# An antibody interface on ribosomal protein L25

A tryptophan on a β-strand is the landmark of this site on the 50S ribosomal protein L25 from the Terrabacteria group. It lies between a serine and an asparagine, just after a short helical turn of proline, aspartate and leucine. The binder is an antibody Fv, with residues numbered sequentially along each chain. All structures and effects on binding described here come from computation, not experiment.

Target sequence: MELTIECSKRDPKSKPNALRRQGLLPAVLYGHDGANSISLTVNEREMSTLLRKAKVQETPIMVNIPDLSWNGEAIVQEVQTHPWKKEIYHISFFVQK

Starting Fv: VH: QVQLQESGPGLVKPSETLSLTCTVSGFSVRDYPLHWVRQAPGKGLEWLGVIHYGLLPNYNTPFTSRLTISVDTSKNQFSLKLSSVTAADTAVYYCARNDDTELDHWGQGTLVTVSS VL: EIVLTQSPDFQSVTPKEKVTITCRASQSVGKYLHWYQQKPDQSPKLLIKHATTLVSGIPSRFSGSGSGTDFTLTINSLEAEDAATYYCQQTKISPHTFGQGTKLEIK

Folding the sequences together gives this model.
């Protein structure tokens, strides 16, 4: 069963705490060229559900970004969490070639 | 003032590579996702793929092994190469700009005929 | 892949009548559904974006409705110039897909 997640392009002026109050997480997508990254938002509940099923740095997932007409396979490279609260603060997706 | 225009050979021999260029004006190829769509004579529209600067292209499934889409930011152009063509690849080829997912501007189209 | 099925494939219509064209998606596309008009020997032209939004410069006799899987393009009071082929397109998930088209002719 293929795991999928939908993301949206993030407004670079958005503030992380305002996003989190809306149920969104800041995220980044990067890949083979190393220097370029794309700032995204992802739904917190959808991301949490995905992480119960996917192993960080291992499980391939399909990332869909309708705003950019893009769909591609990636892994969750990093999950940044609050050290006490264990809340997710940030997600990094890495595109495998 | 947004304009897209396809260019390239109108006749291609079987087994060779079809190569087209879309020249863009009124916007930068860096700023919008850009698509190729084709239409065989008397048939419907067939989506081929999309490229957005900084991301790998997405291709329609039947074309993943034969299709290459690339962008040239210095010339404000993007291109299509379709290898190992057959008569089934005869079509009008369109380039188009993606605004908020919709294709808001299309080129005029160019007919490519695959024939011996 | 999301399949879009249009209905009807072909319709012969009298001017000034109301025309309804449907597009059904094999799974939900939300509002990522667009309608295009293509006249003979011309490029497709965007009519309706995001299921319901009329594009600037398109006559108000055109309208779109629906969300999810069932979508409708309506032409109120058909004009002779509306003889064309109409396509729906989903853009929720790559690969993007088009419906097979609906050809309208004037009686």
């Amino acid at each position: 069963m293929e795991l999928t997640i939908e993301c949206s392009k993030r407004d670079p002026k958005s503030k992380p705490n305002a996003l989190r109050r809306q149920g969104l997480l800041p995220a980044v997508l990067y890949g083979h060229d190393g220097a370029n990254s794309i700032s995204l938002t992802v739904n917190e509940r959808e991301m949490s559900t995905l992480l119960r099923k996917a192993k960080v740095q291992e499980t391939p997932i399909m990332v869909n970004i309708p705003d950019l007409s893009w769909n591609g396979e990636a892994i969750v490279q990093e999950v940044q969490t609050h050290p006490w609260k264990k809340e997710i603060y940030h997600i990094s997706f890495f595109v495998q070639k | 003032q947004v304009q897209l225009q396809e260019s390239g050979p109108g006749l291609v021999k079987p087994s060779e590579t079809l190569s087209l260029t879309c020249t863009v004006s009124g916007f930068s190829v860096r700023d919008y996702p850009l698509h190729w769509v084709r239409q065989a004579p008397g048939k419907g529209l067939e989506w081929l793929g999309v490229i957005h600067y900084g991301l790998l292209p997405n291709y329609n499934t039947p074309f993943t092994s034969r299709l290459t889409i690339s962008v040239d930011t210095s010339k404000n152009q993007f291109s299509l190469k379709l290898s190992s063509v057959t008569a089934a690849d005869t079509a009008v080829y369109y380039c188009a700009r993606n605004d908020d997912t919709e294709l808001d501007h299309w080129g005029q189209g160019t007919l490519v005929t695959v024939s011996s | 892949e999301i399949v879009l099925t249009q209905s009807p494939d072909f319709q012969s219509v009298t001017p000034k009548e109301k025309v309804t064209i449907t597009c059904r998606a094999s799974q939900s596309v939300g509002k990522y559904l667009h309608w295009y008009q293509q006249k003979p020997d011309q490029s497709p032209k965007l009519l309706i974006k995001h299921a319901t939004t009329l594009v600037s410069g398109i006559p108000s006799r055109f309208s779109g409705s629906g969300s999810g899987t069932d979508f409708t393009l309506t032409i109120n009071s058909l004009e002779a110039e509306d003889a064309a082929t109409y396509y729906c397109q989903q853009t929720k998930i790559s690969p993007h897909t088009f419906g097979q088209g609906t050809k309208l002719e004037i009686k």

Each variant is made from the current lead, the best design so far, and compared with it. The starting Fv is the first lead.

## CDR-L3 and CDR-H2 along the target strands

The first variant combines light-chain K92T and I93V, and computed binding goes down. In the lead, light-chain Lys92 of CDR-L3 forms a salt bridge with target Glu6 and a backbone hydrogen bond to target Asn64, while light-chain Ile93 only grazes target Asn64 and Asn71. The variant cannot be placed reliably on the target. Loss of the charge pair is a plausible cause, though this variant alone cannot separate the mutations.

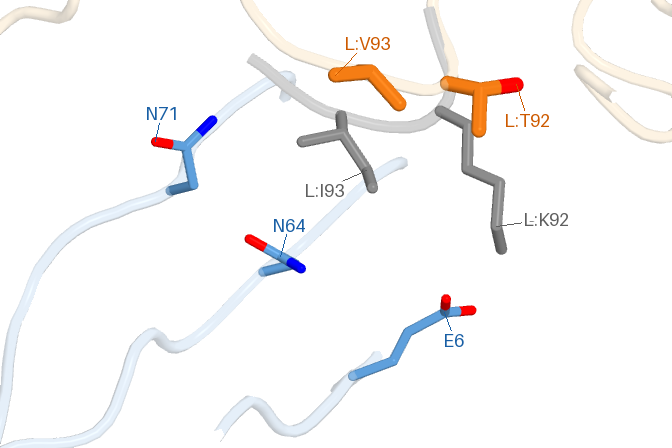
Light-chain K92T and I93V near target Glu6, Asn64 and Asn71, with old side chains in gray, new ones in orange and target residues in blue. Here and below, any dashes link polar atoms that lie close in one sampled model; the text counts only contacts that most of the models share.

Heavy-chain L55K is predicted to be severely damaging. The original leucine, in CDR-H2, rests against a hydrophobic patch made of target Ile38, Leu68 and Trp70. With lysine, no dependable binding mode emerges, probably because a charged amine would have to shed water against a largely nonpolar surface.

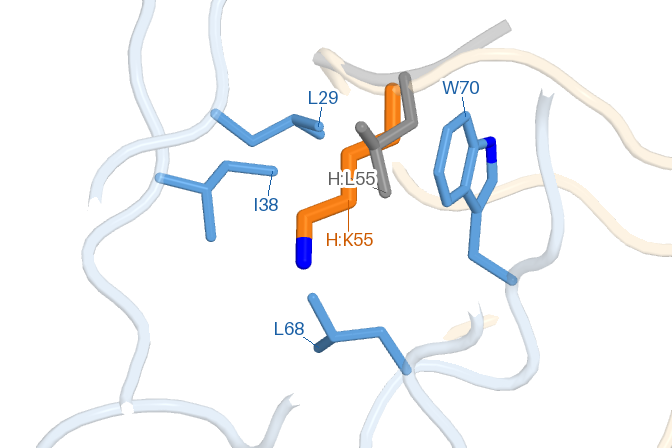
Heavy-chain L55K, overlaid on the lead's pose, with target Leu29, Ile38, Leu68 and Trp70.

With light-chain H96D, the modelled interface deteriorates sharply. The histidine of CDR-L3 lies against target Ser69, whereas the position of the aspartate variant is uncertain. A short carboxylate presumably cannot replace the packing surface of the ring, and it is costly to bury.

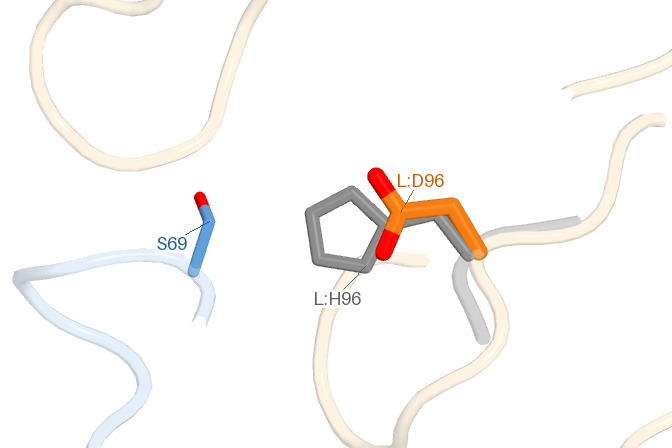
Light-chain H96D, superimposed on the lead's pose, beside target Ser69.

The light-chain S94E variant is expected to be a much weaker binder. Light-chain Ser94 makes a backbone hydrogen bond to target Asn71, so CDR-L3 runs close to the target strand here. Glutamate yields no convincing complex, and its length and charge may both be hard to accommodate at such close range.

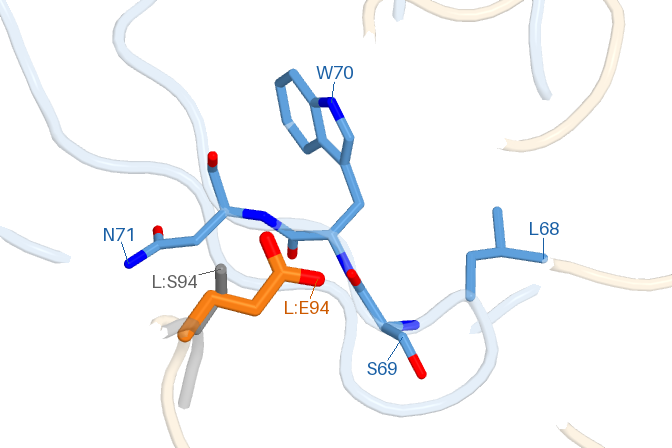
Light-chain S94E, placed on the lead's pose, with target Leu68, Ser69, Trp70 and Asn71.

When heavy-chain L55K is paired with light-chain K92Q, computed binding goes down steeply. The mutations remove both the leucine on the hydrophobic patch and the charge that pairs with target Glu6, and the resulting geometry is unresolved. Since L55K alone causes a large predicted loss, little can be concluded about the glutamine.

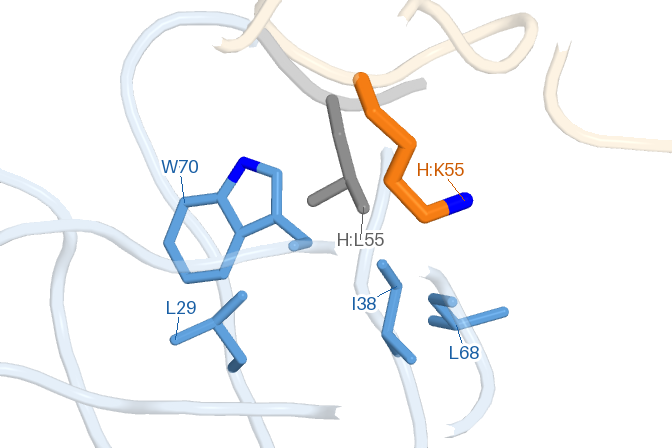
Heavy-chain L55K from the paired variant, overlaid on the lead's pose near target Leu29, Ile38, Leu68 and Trp70.

Light-chain K92T by itself is predicted to be damaging. Threonine is short and neutral, so it cannot reproduce the salt bridge to target Glu6, although the model is too uncertain to show what it does instead. This mutation could therefore account for the first variant's decline without any help from light-chain I93V.

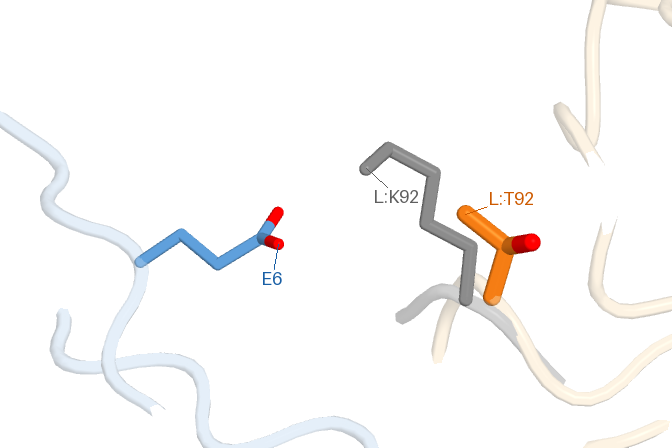
Light-chain K92T beside target Glu6.

Heavy-chain G54Y makes the modelled interface deteriorate greatly. The glycine in CDR-H2 only brushes target Asn36, and the tyrosine variant has no trustworthy placement, so contacts do not explain the loss. The loop may need a backbone conformation that glycine readily adopts, or it may lack room for a ring.

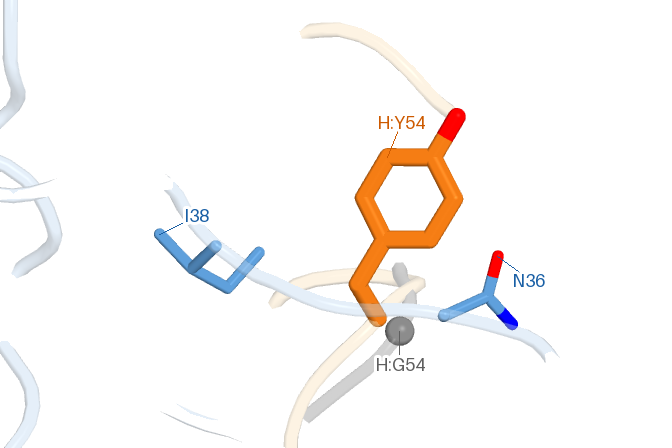
Heavy-chain G54Y near target Asn36 and Ile38.

Computed binding goes far down with light-chain S94Y. The serine's backbone hydrogen bond to target Asn71 cannot be assessed in this poorly defined complex. Tyrosine is neutral, which suggests that bulk is enough to disturb this position.

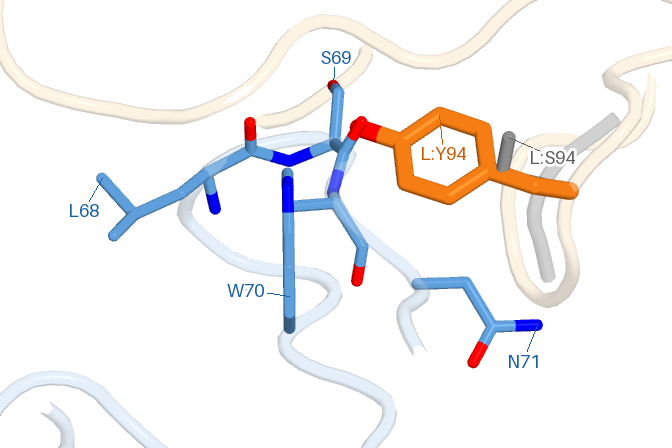
Light-chain S94Y, superimposed on the lead's pose, with target Leu68, Ser69, Trp70 and Asn71.

Light-chain S94D is predicted to be highly damaging as well. The close approach to target Asn71 again gives way to an uncertain arrangement. Aspartate is much smaller than tyrosine, so a negative charge may be a separate liability here. The starting Fv remains the current lead.

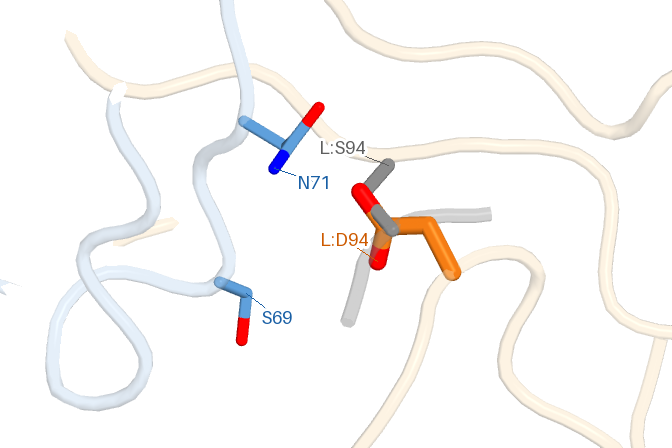
Light-chain S94D near target Ser69 and Asn71.

## The heavy chain around target Trp70 and Leu68

With heavy-chain L56P, the modelled interface improves. The leucine in CDR-H2 contacts target His32 and makes a backbone hydrogen bond to target Trp70. Proline keeps these interactions and also packs against the tryptophan. Its ring restricts backbone rotation, which may help hold the loop in a suitable shape. This variant becomes the current lead.

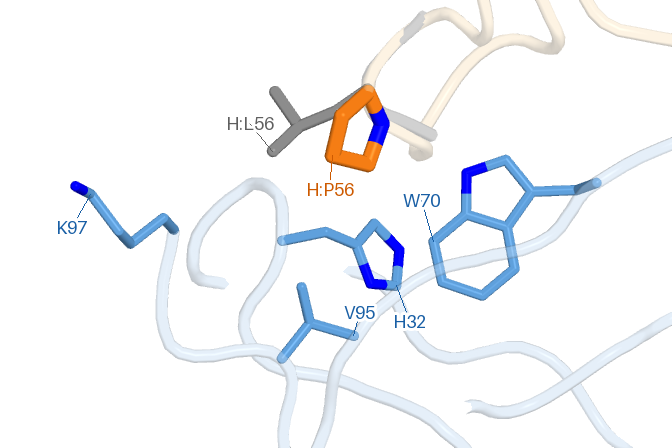
Heavy-chain L56P among target His32, Trp70, Val95 and Lys97.

A variant carrying heavy-chain L55F and D100R is expected to be a far weaker binder. In the current lead, heavy-chain Leu55 touches target His32, Ile38 and Trp70, and heavy-chain Asp100 of CDR-H3 sits near the like charge of target Asp67. Arginine might seem a remedy for that repulsion, and phenylalanine is still hydrophobic, yet no reliable complex results. Either larger side chain could crowd the interface, and their effects cannot be separated.

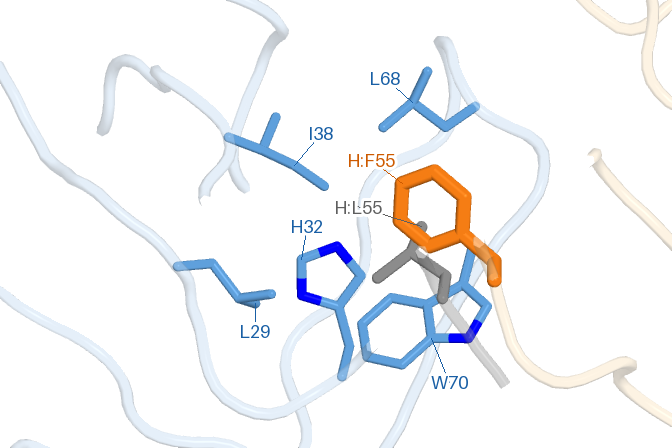
Heavy-chain L55F with target Leu29, His32, Ile38, Leu68 and Trp70.

Heavy-chain L55I sends computed binding down. Isoleucine retains target Ile38 and Trp70 but exchanges contact with target His32 for Leu68, and the neighbouring heavy-chain Pro56 loses its packing against the tryptophan. Leucine and isoleucine are isomers, so shape is the likely issue: branching next to the backbone may shift how the loop sits.

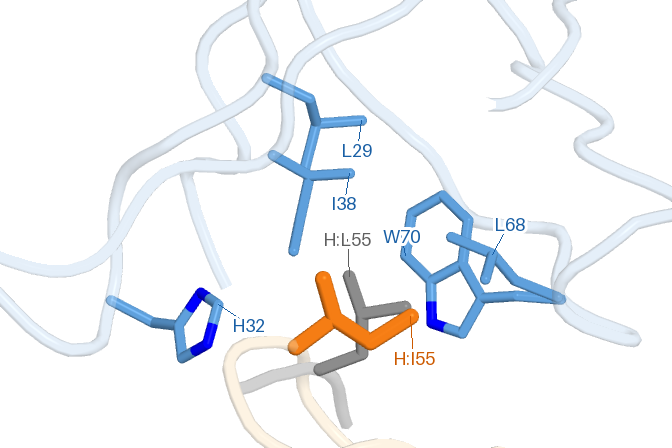
Heavy-chain L55I with target Leu29, His32, Ile38, Leu68 and Trp70.

In CDR-H1, heavy-chain P33R is predicted to be very damaging. Proline offers a compact nonpolar surface to target Leu68, while the arginine variant cannot be positioned with confidence. A long, charged side chain is probably a poor partner for that leucine, and removing proline may also loosen the loop.

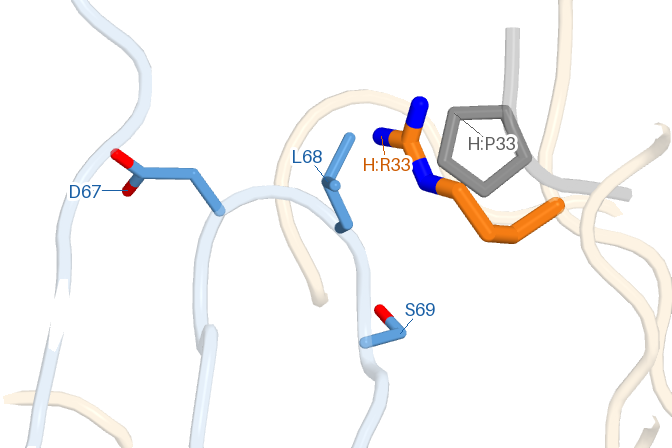
Heavy-chain P33R near target Asp67, Leu68 and Ser69.

## CDR-H3 and the helical turn

Heavy-chain T101S is predicted to be strongly advantageous. Threonine simply rests against target Asp67, whereas serine keeps that contact and adds a hydrogen bond between the two backbones. The surroundings change too. Heavy-chain Asn98 now hydrogen-bonds to the backbone of target Asp67, and light-chain Tyr32 also gains a hydrogen bond to that residue. Heavy-chain Asp100 is no longer close to the target aspartate and forms a salt bridge with target Lys9.

Serine differs from threonine by just a methyl group, and removing it plausibly lets CDR-H3 settle against the helical turn. The variant, carrying heavy-chain L56P and T101S, becomes the current lead.

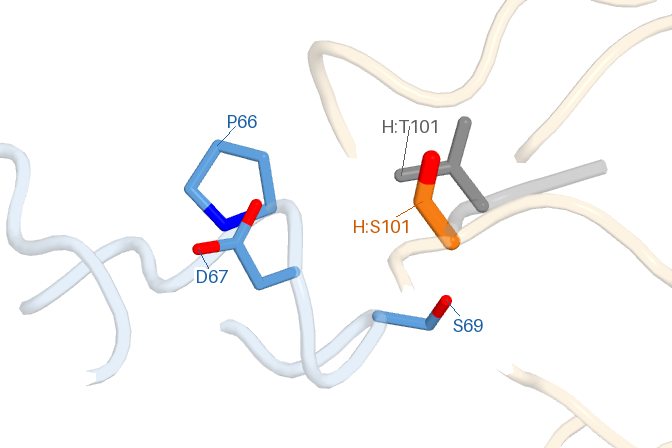
Heavy-chain T101S beside target Pro66, Asp67 and Ser69.

Heavy-chain E102Y is predicted to be tolerated, leaving computed binding about the same. Neither glutamate nor tyrosine makes a persistent contact with the target. The salt bridge from heavy-chain Asp100 to target Lys9 disappears, as does the packing of heavy-chain Ser101 against target Asp67, which suggests that neither is decisive. The mutation is not carried forward.

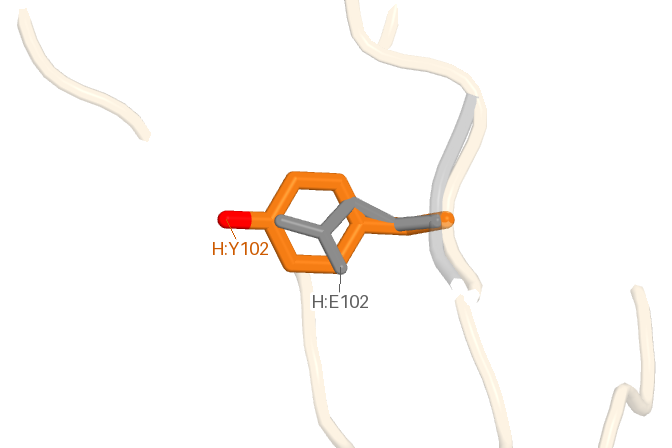
Heavy-chain E102Y, with no target residue close enough to be drawn.

## The flanks at target Asn36 and Asn71

With heavy-chain Y53I and light-chain S94T together, computed binding goes up. In the current lead, heavy-chain Tyr53 of CDR-H2 hardly reaches target Asn36, and light-chain Ser94 now has only a glancing contact with target Asn71. The new isoleucine packs against target Asn36. The threonine lies against target Ser69 and hydrogen-bonds to target Asn71 through both backbone and side chain.

Elsewhere, heavy-chain Leu55 picks up target Leu68 and heavy-chain Pro56 picks up target His32, while heavy-chain Ser101 loses its packing against target Asp67. Threonine is small and neutral, which may explain why it fits where glutamate, aspartate and tyrosine do not. Neither mutation is tested alone, so the gain belongs to the pair, and both are kept.

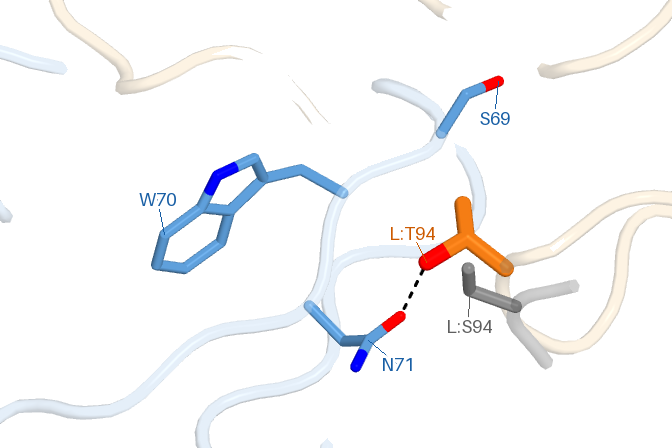
Light-chain S94T with target Ser69, Trp70 and Asn71.

## The interface as a whole

This last variant is the best design of the series. It carries heavy-chain Y53I, L56P and T101S with light-chain S94T. Its interface is modelled with confidence, and it is expected to be a much stronger binder than the starting Fv.

Final Fv: VH: QVQLQESGPGLVKPSETLSLTCTVSGFSVRDYPLHWVRQAPGKGLEWLGVIHIGLPPNYNTPFTSRLTISVDTSKNQFSLKLSSVTAADTAVYYCARNDDSELDHWGQGTLVTVSS VL: EIVLTQSPDFQSVTPKEKVTITCRASQSVGKYLHWYQQKPDQSPKLLIKHATTLVSGIPSRFSGSGSGTDFTLTINSLEAEDAATYYCQQTKITPHTFGQGTKLEIK

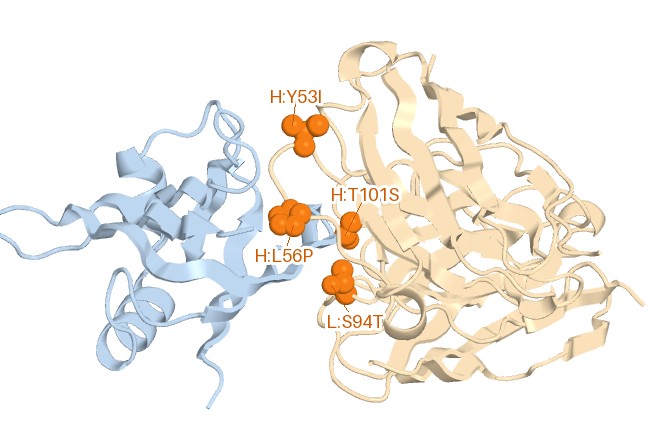
The final complex, with the target in pale blue, the binder in pale orange and the side chains that differ from the start as orange spheres.

The predictions favor a binder that closely follows the target from Asp67 to Asn71, with compact nonpolar side chains on its hydrophobic parts. Heavy-chain Leu55 covers target Ile38, Leu68 and Trp70, and heavy-chain Pro56 meets target His32, Trp70 and Val95. Heavy-chain Pro33 and His52 add packing on target Leu68. Nearby, glycine is preferred to tyrosine at heavy-chain position 54, and heavy-chain Ile53 lies against target Asn36.

For the polar parts, the predictions favor small hydroxyl side chains that allow backbone hydrogen bonds: heavy-chain Ser101 at target Asp67, and light-chain Thr94, as tested alongside heavy-chain Ile53, at target Asn71. Target Ser69 is met by the ring of light-chain His96 and a hydrogen bond from heavy-chain Asn98, while light-chain Lys92 supplies a positive charge for target Glu6.

The changes to avoid, according to the predictions, are a charge or β-branching at heavy-chain position 55, arginine at heavy-chain 33, a large ring at heavy-chain 54, acidic or bulky residues at light-chain 94, aspartate at light-chain 96, and loss of the lysine at light-chain 92.